# Nanobody edits against 7,8-dihydroneopterin aldolase

The target is 7,8-dihydroneopterin aldolase from Sphingobacteriaceae.

Target sequence: MLKVALHDVKFYAYHGFYAEEQILGGKYLVDVEVIFNPKKVDDDLVNTVNYEELYSILSAEMKQPRKLLETLVQEMIDQITQKFPFLAQVKIGLKKLNPPLPGEVGYSLVEITWIKEA

Starting nanobody, numbered sequentially rather than by an antibody scheme: QVQLQESGGGLVQAGGSLRLSCAASGSIISKHSVTWYRQAPGKQREWVATMPVNGPDYYASSVEGRFTLSRDNAKNTVYLQMNSLKPEDTAVYYCNLYKQRRRYWGQGTQVTVSS

The two are predicted to dock like this:
Amino acid sequence: MLKVALHDVKFYAYHGFYAEEQILGGKYLVDVEVIFNPKKVDDDLVNTVNYEELYSILSAEMKQPRKLLETLVQEMIDQITQKFPFLAQVKIGLKKLNPPLPGEVGYSLVEITWIKEA
Amino acid sequence: QVQLQESGGGLVQAGGSLRLSCAASGSIISKHSVTWYRQAPGKQREWVATMPVNGPDYYASSVEGRFTLSRDNAKNTVYLQMNSLKPEDTAVYYCNLYKQRRRYWGQGTQVTVSS
């Protein structure tokens, strides 16, 4: 199986449940990993998943503010799996830096792993 | 607005063959990934095969070696050649195109494989 990934993709965005987050925004890191069975053409492995297309999906979804980060991560997965139906697995992690919690917290993480059934 | 129309379904005996067609409005087949899904009664919709814009075609393990994708750009049509059909292949087959973060579906065509 072939893994294609982008790590530590930086965004400034306006997600969150609280109005202050929606107005002021915050810093986010996104990780995406996709796994599929590659095909050989004339004994060469072919990567059919373009890094730019993965980035474009992440960027478009990050521009759509969401109250729940779980919703955002699920929509990223939905878009990737709809565009690349041959994928066996997609994993997306969304870190919110300096989340609005009483203590000092570096980031919160929402991560979903999608695995194609059957 | 994208419109897709499947055709070529029908009743066939096990071991037989059918060719499904997915015709699209406009000249969009060569510019977008085209995917076949199928859904048997009472089951979830299942991925069958994908023709990406670039690169090789991909098939579900249950159909690989039996089903083949092809394209006729002049007719703006994608074909699914289904050989060595099994009763387990009985389903409604849907053509799907992904464009601008939206999926476009045809109405489906019924394939019934009798033993």
């Amino acid at each position: 199986m072939l893994k294609v990934a982008l790590h530590d993709v930086k965004f400034y965005a306006y997600h969150g449940f609280y109005a202050e987050e929606q107005i002021l925004g915050g810093k986010y890191l996104v990780d995406v990993e996709v796994i599929f069975n590659p095909k050989k053409v004339d004994d060469d492995l072919v990567n059919t998943v373009n890094y730019e297309e993965l980035y474009s999906i992440l960027s478009a979804e990050m521009k759509q503010p969401r109250k729940l980060l779980e919703t955002l991560v699920q929509e990223m997965i939905d878009q990737i799996t709809q565009k690349f139906p041959f994928l066996a697995q997609v994993k997306i992690g969304l870190k919110k830096l300096n989340p609005p919690l009483p203590g000092e917290v570096g980031y919160s993480l929402v991560e979903i792993t999608w695995i194609k059934e059957a | 607005q994208v419109q897709l129309q499947e055709s070529g379904g029908g009743l066939v005996q096990a071991g037989g063959s059918l060719r499904l067609s997915c015709a699209a409005s406009g000249s969009i087949i060569s510019k977008h990934s085209v995917t076949w899904y199928r859904q048997a009664p009472g089951k979830q919709r299942e991925w069958v095969a994908t023709m990406p814009v670039n690169g090789p075609d991909y098939y579900a393990s249950s159909v690989e070696g039996r089903f083949t994708l092809s394209r006729d750009n002049a007719k703006n049509t994608v074909y699914l050649q289904m050989n060595s059909l099994k009763p387990e292949d009985t389903a409604v087959y849907y053509c799907n195109l992904y464009k601008q973060r939206r999926r476009y579906w045809g109405q489906g065509t019924q394939v019934t494989v009798s033993s």

All structures and binding effects here are computed, not measured.

## CDR2 and CDR3

Q: What does P56→I + R103→Q do to the starting binder?

A: Predicted binding is improved, and this mutant becomes the running best. In CDR2, isoleucine lies against target K39 and V46, as proline did. In CDR3, glutamine takes over arginine's contact with target Q82. With the same partners on both sides, the contacts do not explain the gain.

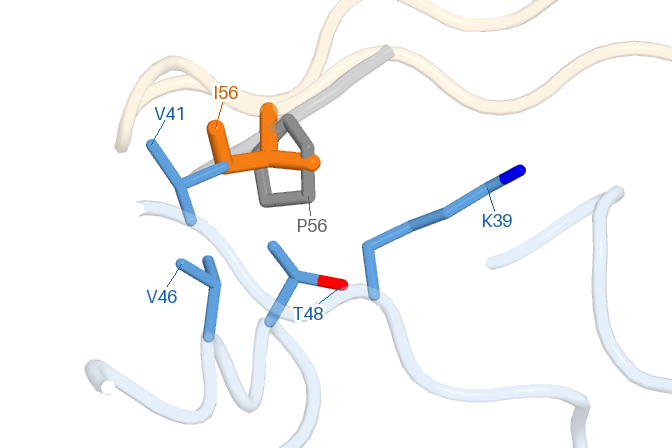
P56→I beside target K39, V41, V46 and T48, with the old side chain gray, the new one orange and the target's residues blue. In every panel, a dashed line is a polar contact in that particular model; the text goes by what most predictions agree on, which may be fewer bonds.

Q: How does P52→L + Y58→E, both in CDR2, compare?

A: It ranks far lower, with no reliable binding mode. P52 only grazed the target, but Y58 rested on target F36, K39, T48 and F86 and hydrogen-bonded to T48. Replacing that ring with a charged group is the likelier cause.

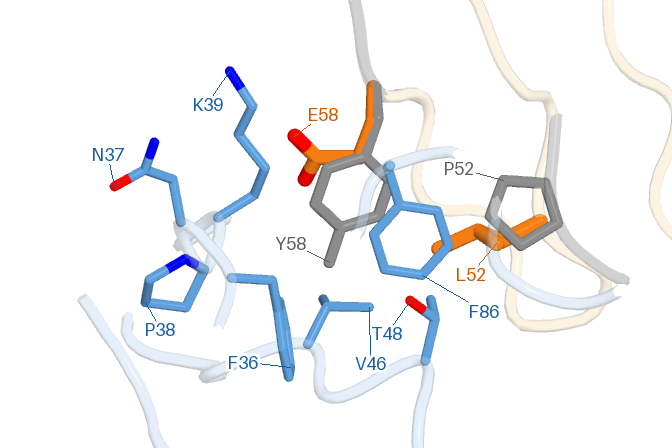
P52→L + Y58→E with target F36, K39, T48 and F86.

Q: What follows from Y98→H + R101→G in CDR3?

A: Predicted binding is sharply reduced, and the placement becomes uncertain. Y98 hydrogen-bonded to target Q79 and lay along Q82 and K83. R101 touched target A60 and Q79 and formed a salt bridge with E61. Histidine is shorter than tyrosine and glycine has no side chain, so both edits probably uncover helical surface.

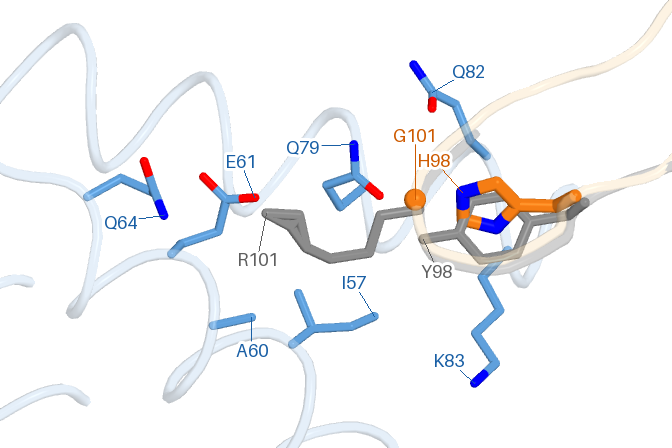
Y98→H + R101→G with target A60, E61, Q79, Q82 and K83.

## CDR1 and the neighbouring loops

Q: How does S33→Y + Y98→Q fare?

A: This is a much poorer predicted binder, with no dependable pose. S33, in CDR1, only brushed target K83. Glutamine at 98 can still hydrogen-bond, but it lacks the flat ring that covered target Q82 and K83, which may be the greater loss.

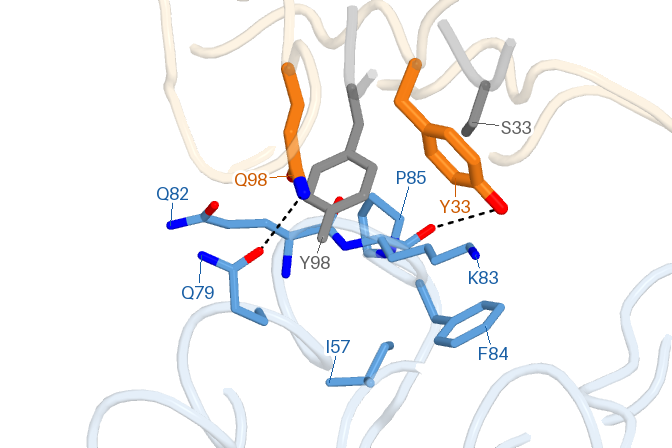
S33→Y + Y98→Q with target Q79, Q82, K83 and P85.

Q: What is the effect of N54→A + R101→T?

A: The modelled interaction gets much weaker and has no well-defined geometry. N54, in CDR2, touched target T48, while R101 reached across A60 to E61. Both replacements are shorter and could leave gaps.

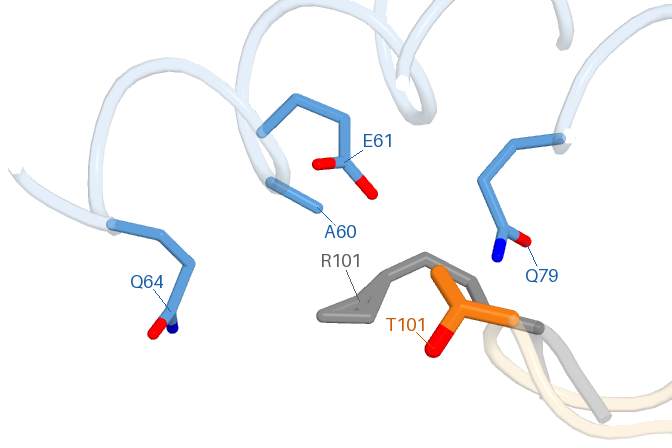
R101→T with target A60, E61, Q64 and Q79.

Q: Where does S33→Q + N54→L rank?

A: Far lower, and the binder cannot be placed with confidence. Leucine removes a polar amide beside target T48, and glutamine lengthens the side chain near target K83. The modest original contacts do not account for so large a drop.

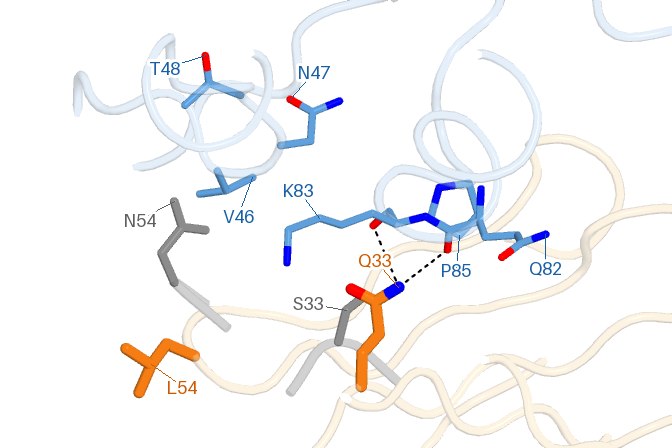
S33→Q + N54→L with target V46, T48, K83 and P85.

Q: What happens with S33→N + R101→Y?

A: Predicted binding is improved, making this the running best. N33 hydrogen-bonds to the backbone of target K83, which serine scarcely reached. Y101 gives up the salt bridge to target E61 but lies on S56, I57 and A60 and hydrogen-bonds to the S56 backbone. Its own backbone keeps the bond to target Q79. A ring seems to suit this partly nonpolar helical patch, though either edit could supply the gain.

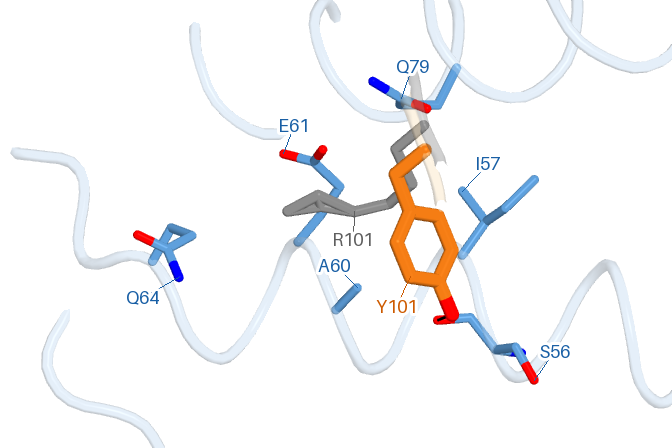
R101→Y with target S56, I57, A60, E61 and Q79.

Q: Starting from that design, what does N33→M + Y101→S do?

A: It ranks far lower and yields no trustworthy pose. Methionine cannot reproduce the amide's hydrogen bond to target K83, and serine is too small to span target S56, I57 and A60. Both losses may contribute.

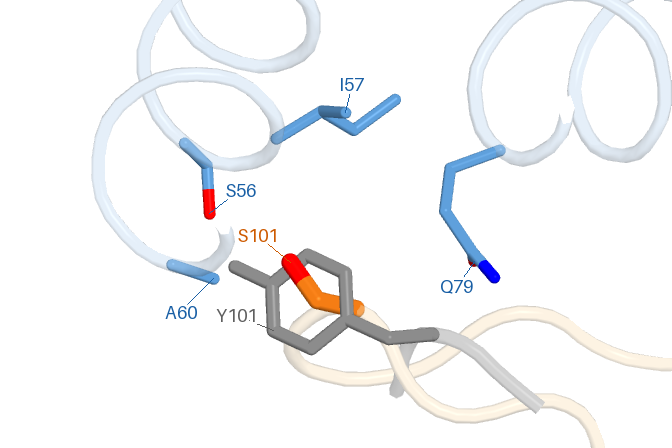
Y101→S with target S56, I57, A60 and Q79.

Q: What comes of T50→L + Y98→I?

A: Predicted binding is greatly reduced, leaving the binding mode unresolved. T50, in CDR2, sat against target F86, where leucine may be too bulky. Isoleucine at 98 offers neither a ring for target Q82 and K83 nor a hydroxyl for Q79.

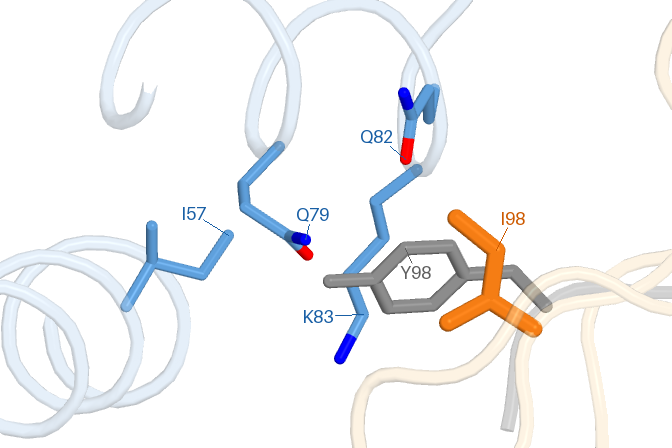
Y98→I with target I57, Q79, Q82 and K83.

## The target's loops and helices

Q: How does Y58→F + Y101→N compare with the running best?

A: It is a poorer predicted binder. F58 still rests on target F36, T48 and F86, but loses the hydrogen bond to T48 and the contact with K39. N101 holds only target Q79, leaving S56, I57 and A60. The binder remains docked, perhaps helped by the ring retained at 58.

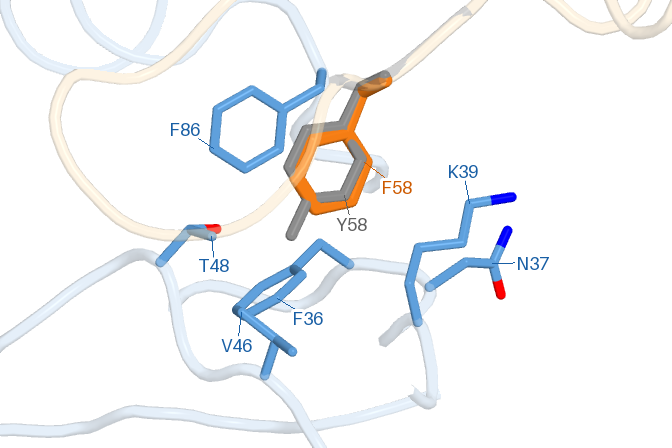
Y58→F with target F36, K39, T48 and F86.

Q: What does N33→Y + T35→S in CDR1 do?

A: Predicted binding is essentially unchanged, so the running best stays. Y33 trades the bond to the target K83 backbone for hydrogen bonds to E53 and the T48 backbone, and touches E53, K83 and F84. S35, lacking threonine's methyl group, nearly loses contact with target P85. Gains and losses may cancel. Since tyrosine can fit at 33, suspicion for the earlier S33→Y + Y98→Q result falls more on position 98.

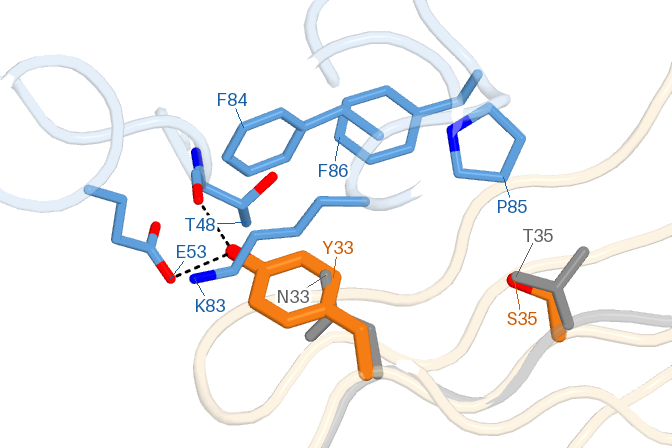
N33→Y + T35→S with target T48, E53, K83, F84 and P85.

Q: What about Y58→V + Y101→S?

A: The modelled interaction gets far weaker. V58 keeps only target F86 from tyrosine's broad footprint, and S101 retains only a hydrogen bond to target Q79. The binder shifts, and its T50 also leaves target F86. This suggests that the two rings together help hold the binder in position.

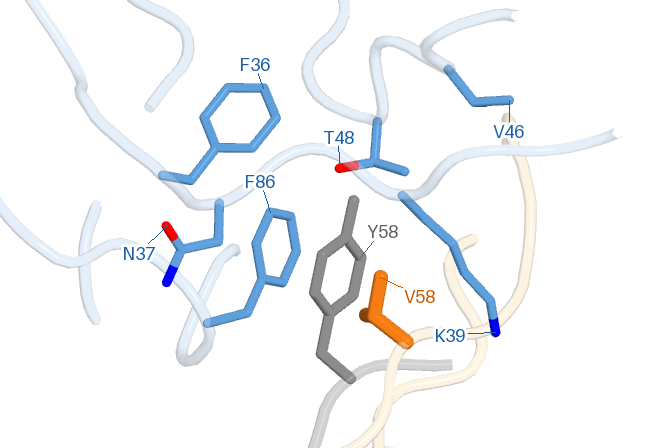
Y58→V with target F36, K39, T48 and F86.

Q: How does I56→F + Y58→L fare?

A: This mutant ranks much lower, without a convincing pose. I56 nestled against target K39, V41 and V46, where a rigid ring may fit badly. Leucine at 58 remains hydrophobic but lacks tyrosine's flat face and its hydrogen bond to target T48.

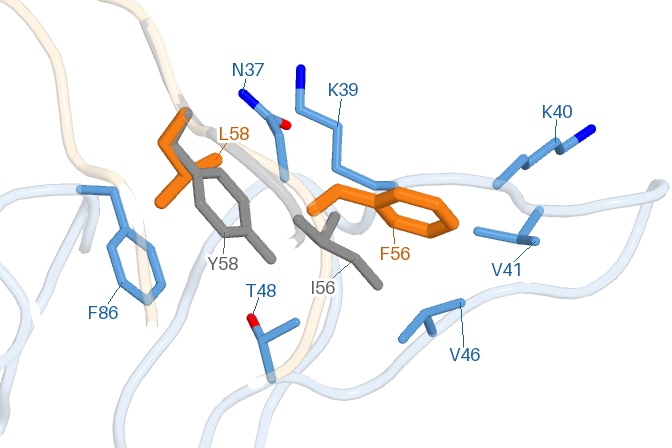
I56→F + Y58→L with target K39, V41, V46, T48 and F86.

Q: What results from N33→W + Y101→T?

A: Predicted binding is heavily reduced, and no clear docking emerges. Tryptophan replaces the amide that bonded to target K83, although bulk alone is a doubtful explanation given the result with Y33. Threonine probably leaves target S56, I57 and A60 uncovered, and every mutant with a small residue at 101 has ranked lower.

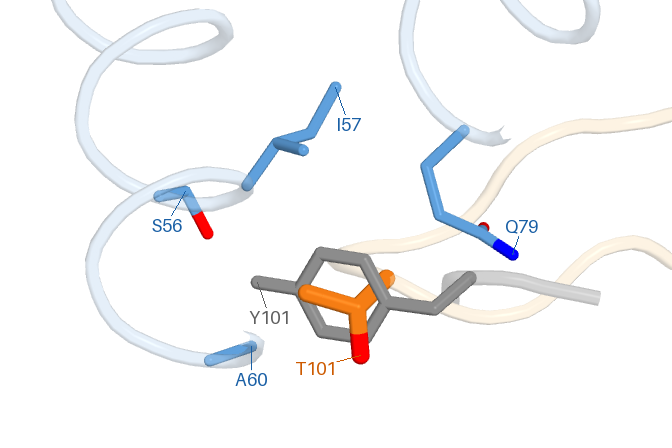
Y101→T with target S56, I57, A60 and Q79.

## Around target T48, F86 and Q79

Q: What is the effect of P52→L + V53→S in CDR2?

A: It is a better predicted binder and becomes the running best. L52 presses against target T48 and F86, where proline only skimmed F86. Position 53 makes no lasting target contact before or after. Nearby, binder D57 gains a backbone hydrogen bond to target K39 and binder Y58 bonds to the target N37 backbone, while binder E64 loses its salt bridge to K39.

Leucine plausibly fills space as the loop resettles, though serine may contribute. The result also points to Y58→E as the main problem in the earlier mutant containing L52.

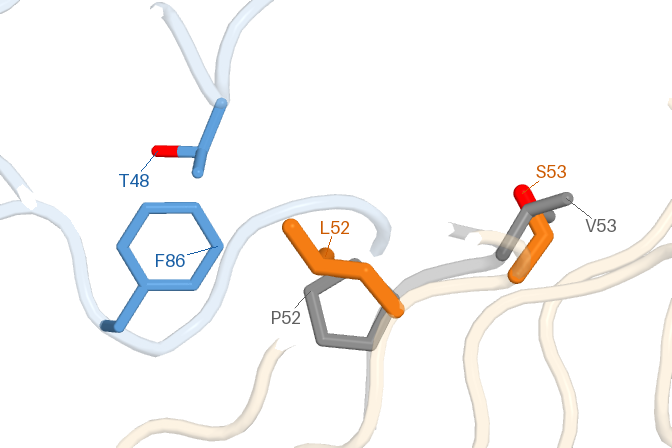
P52→L + V53→S with target T48 and F86.

Q: What does T50→E + Y98→Q do?

A: The modelled interaction gets much weaker, with no credible pose. Glutamate would put a charge against the nonpolar ring of target F86, and glutamine again removes the ring lying along target Q82 and K83. Either could be responsible.

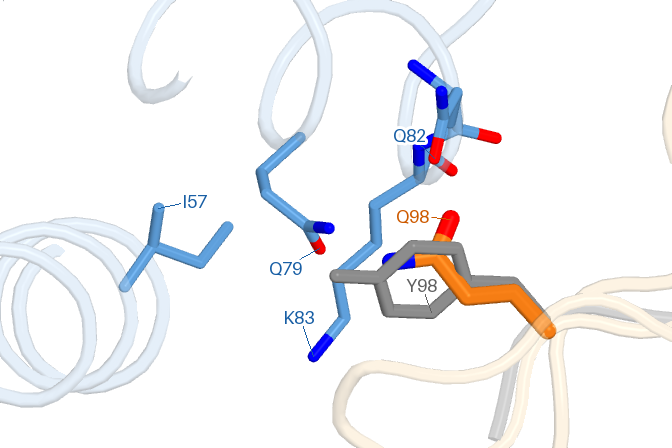
Y98→Q with target I57, Q79, Q82 and K83.

## The whole interface

The best design carries S33→N + P52→L + V53→S + P56→I + R101→Y + R103→Q. It ranks far higher than the start, and its interface is predicted with confidence.

Final sequence: QVQLQESGGGLVQAGGSLRLSCAASGSIISKHNVTWYRQAPGKQREWVATMLSNGIDYYASSVEGRFTLSRDNAKNTVYLQMNSLKPEDTAVYYCNLYKQYRQYWGQGTQVTVSS

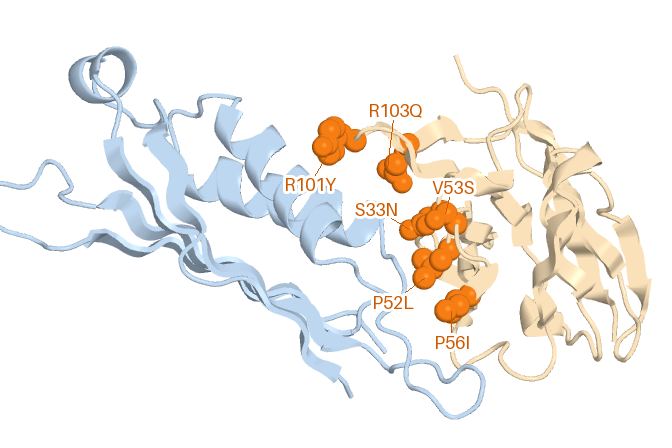
The final complex, with the target pale blue, the binder pale orange and side chains that differ from the start as orange spheres.

The predictions favor three binder tyrosines, each combining a broad ring with a hydrogen bond. Y58 sits on target K39, T48 and F86, Y98 on Q79, Q82 and K83, and Y101 on S56, I57 and A60. Every mutant that replaced one ranked lower, though each also carried a second edit.

Around these, the models favor aliphatic side chains on the target's loops: L52 against T48 and F86, and I56 against K39 and V46. Binder T35, Y37, W47 and T50 cover target P85 and F86. Position 33 appears to suit a hydrogen-bonding asparagine or tyrosine, and glutamine serves at 103 beside target Q82.

The predictions argue against small residues at 101, losing the tyrosine at 58 or 98 and, less certainly, enlarging T50 or replacing N54. Close packing with well-placed hydrogen bonds appears to matter more than charge pairing, since both starting salt bridges were lost as the design improved.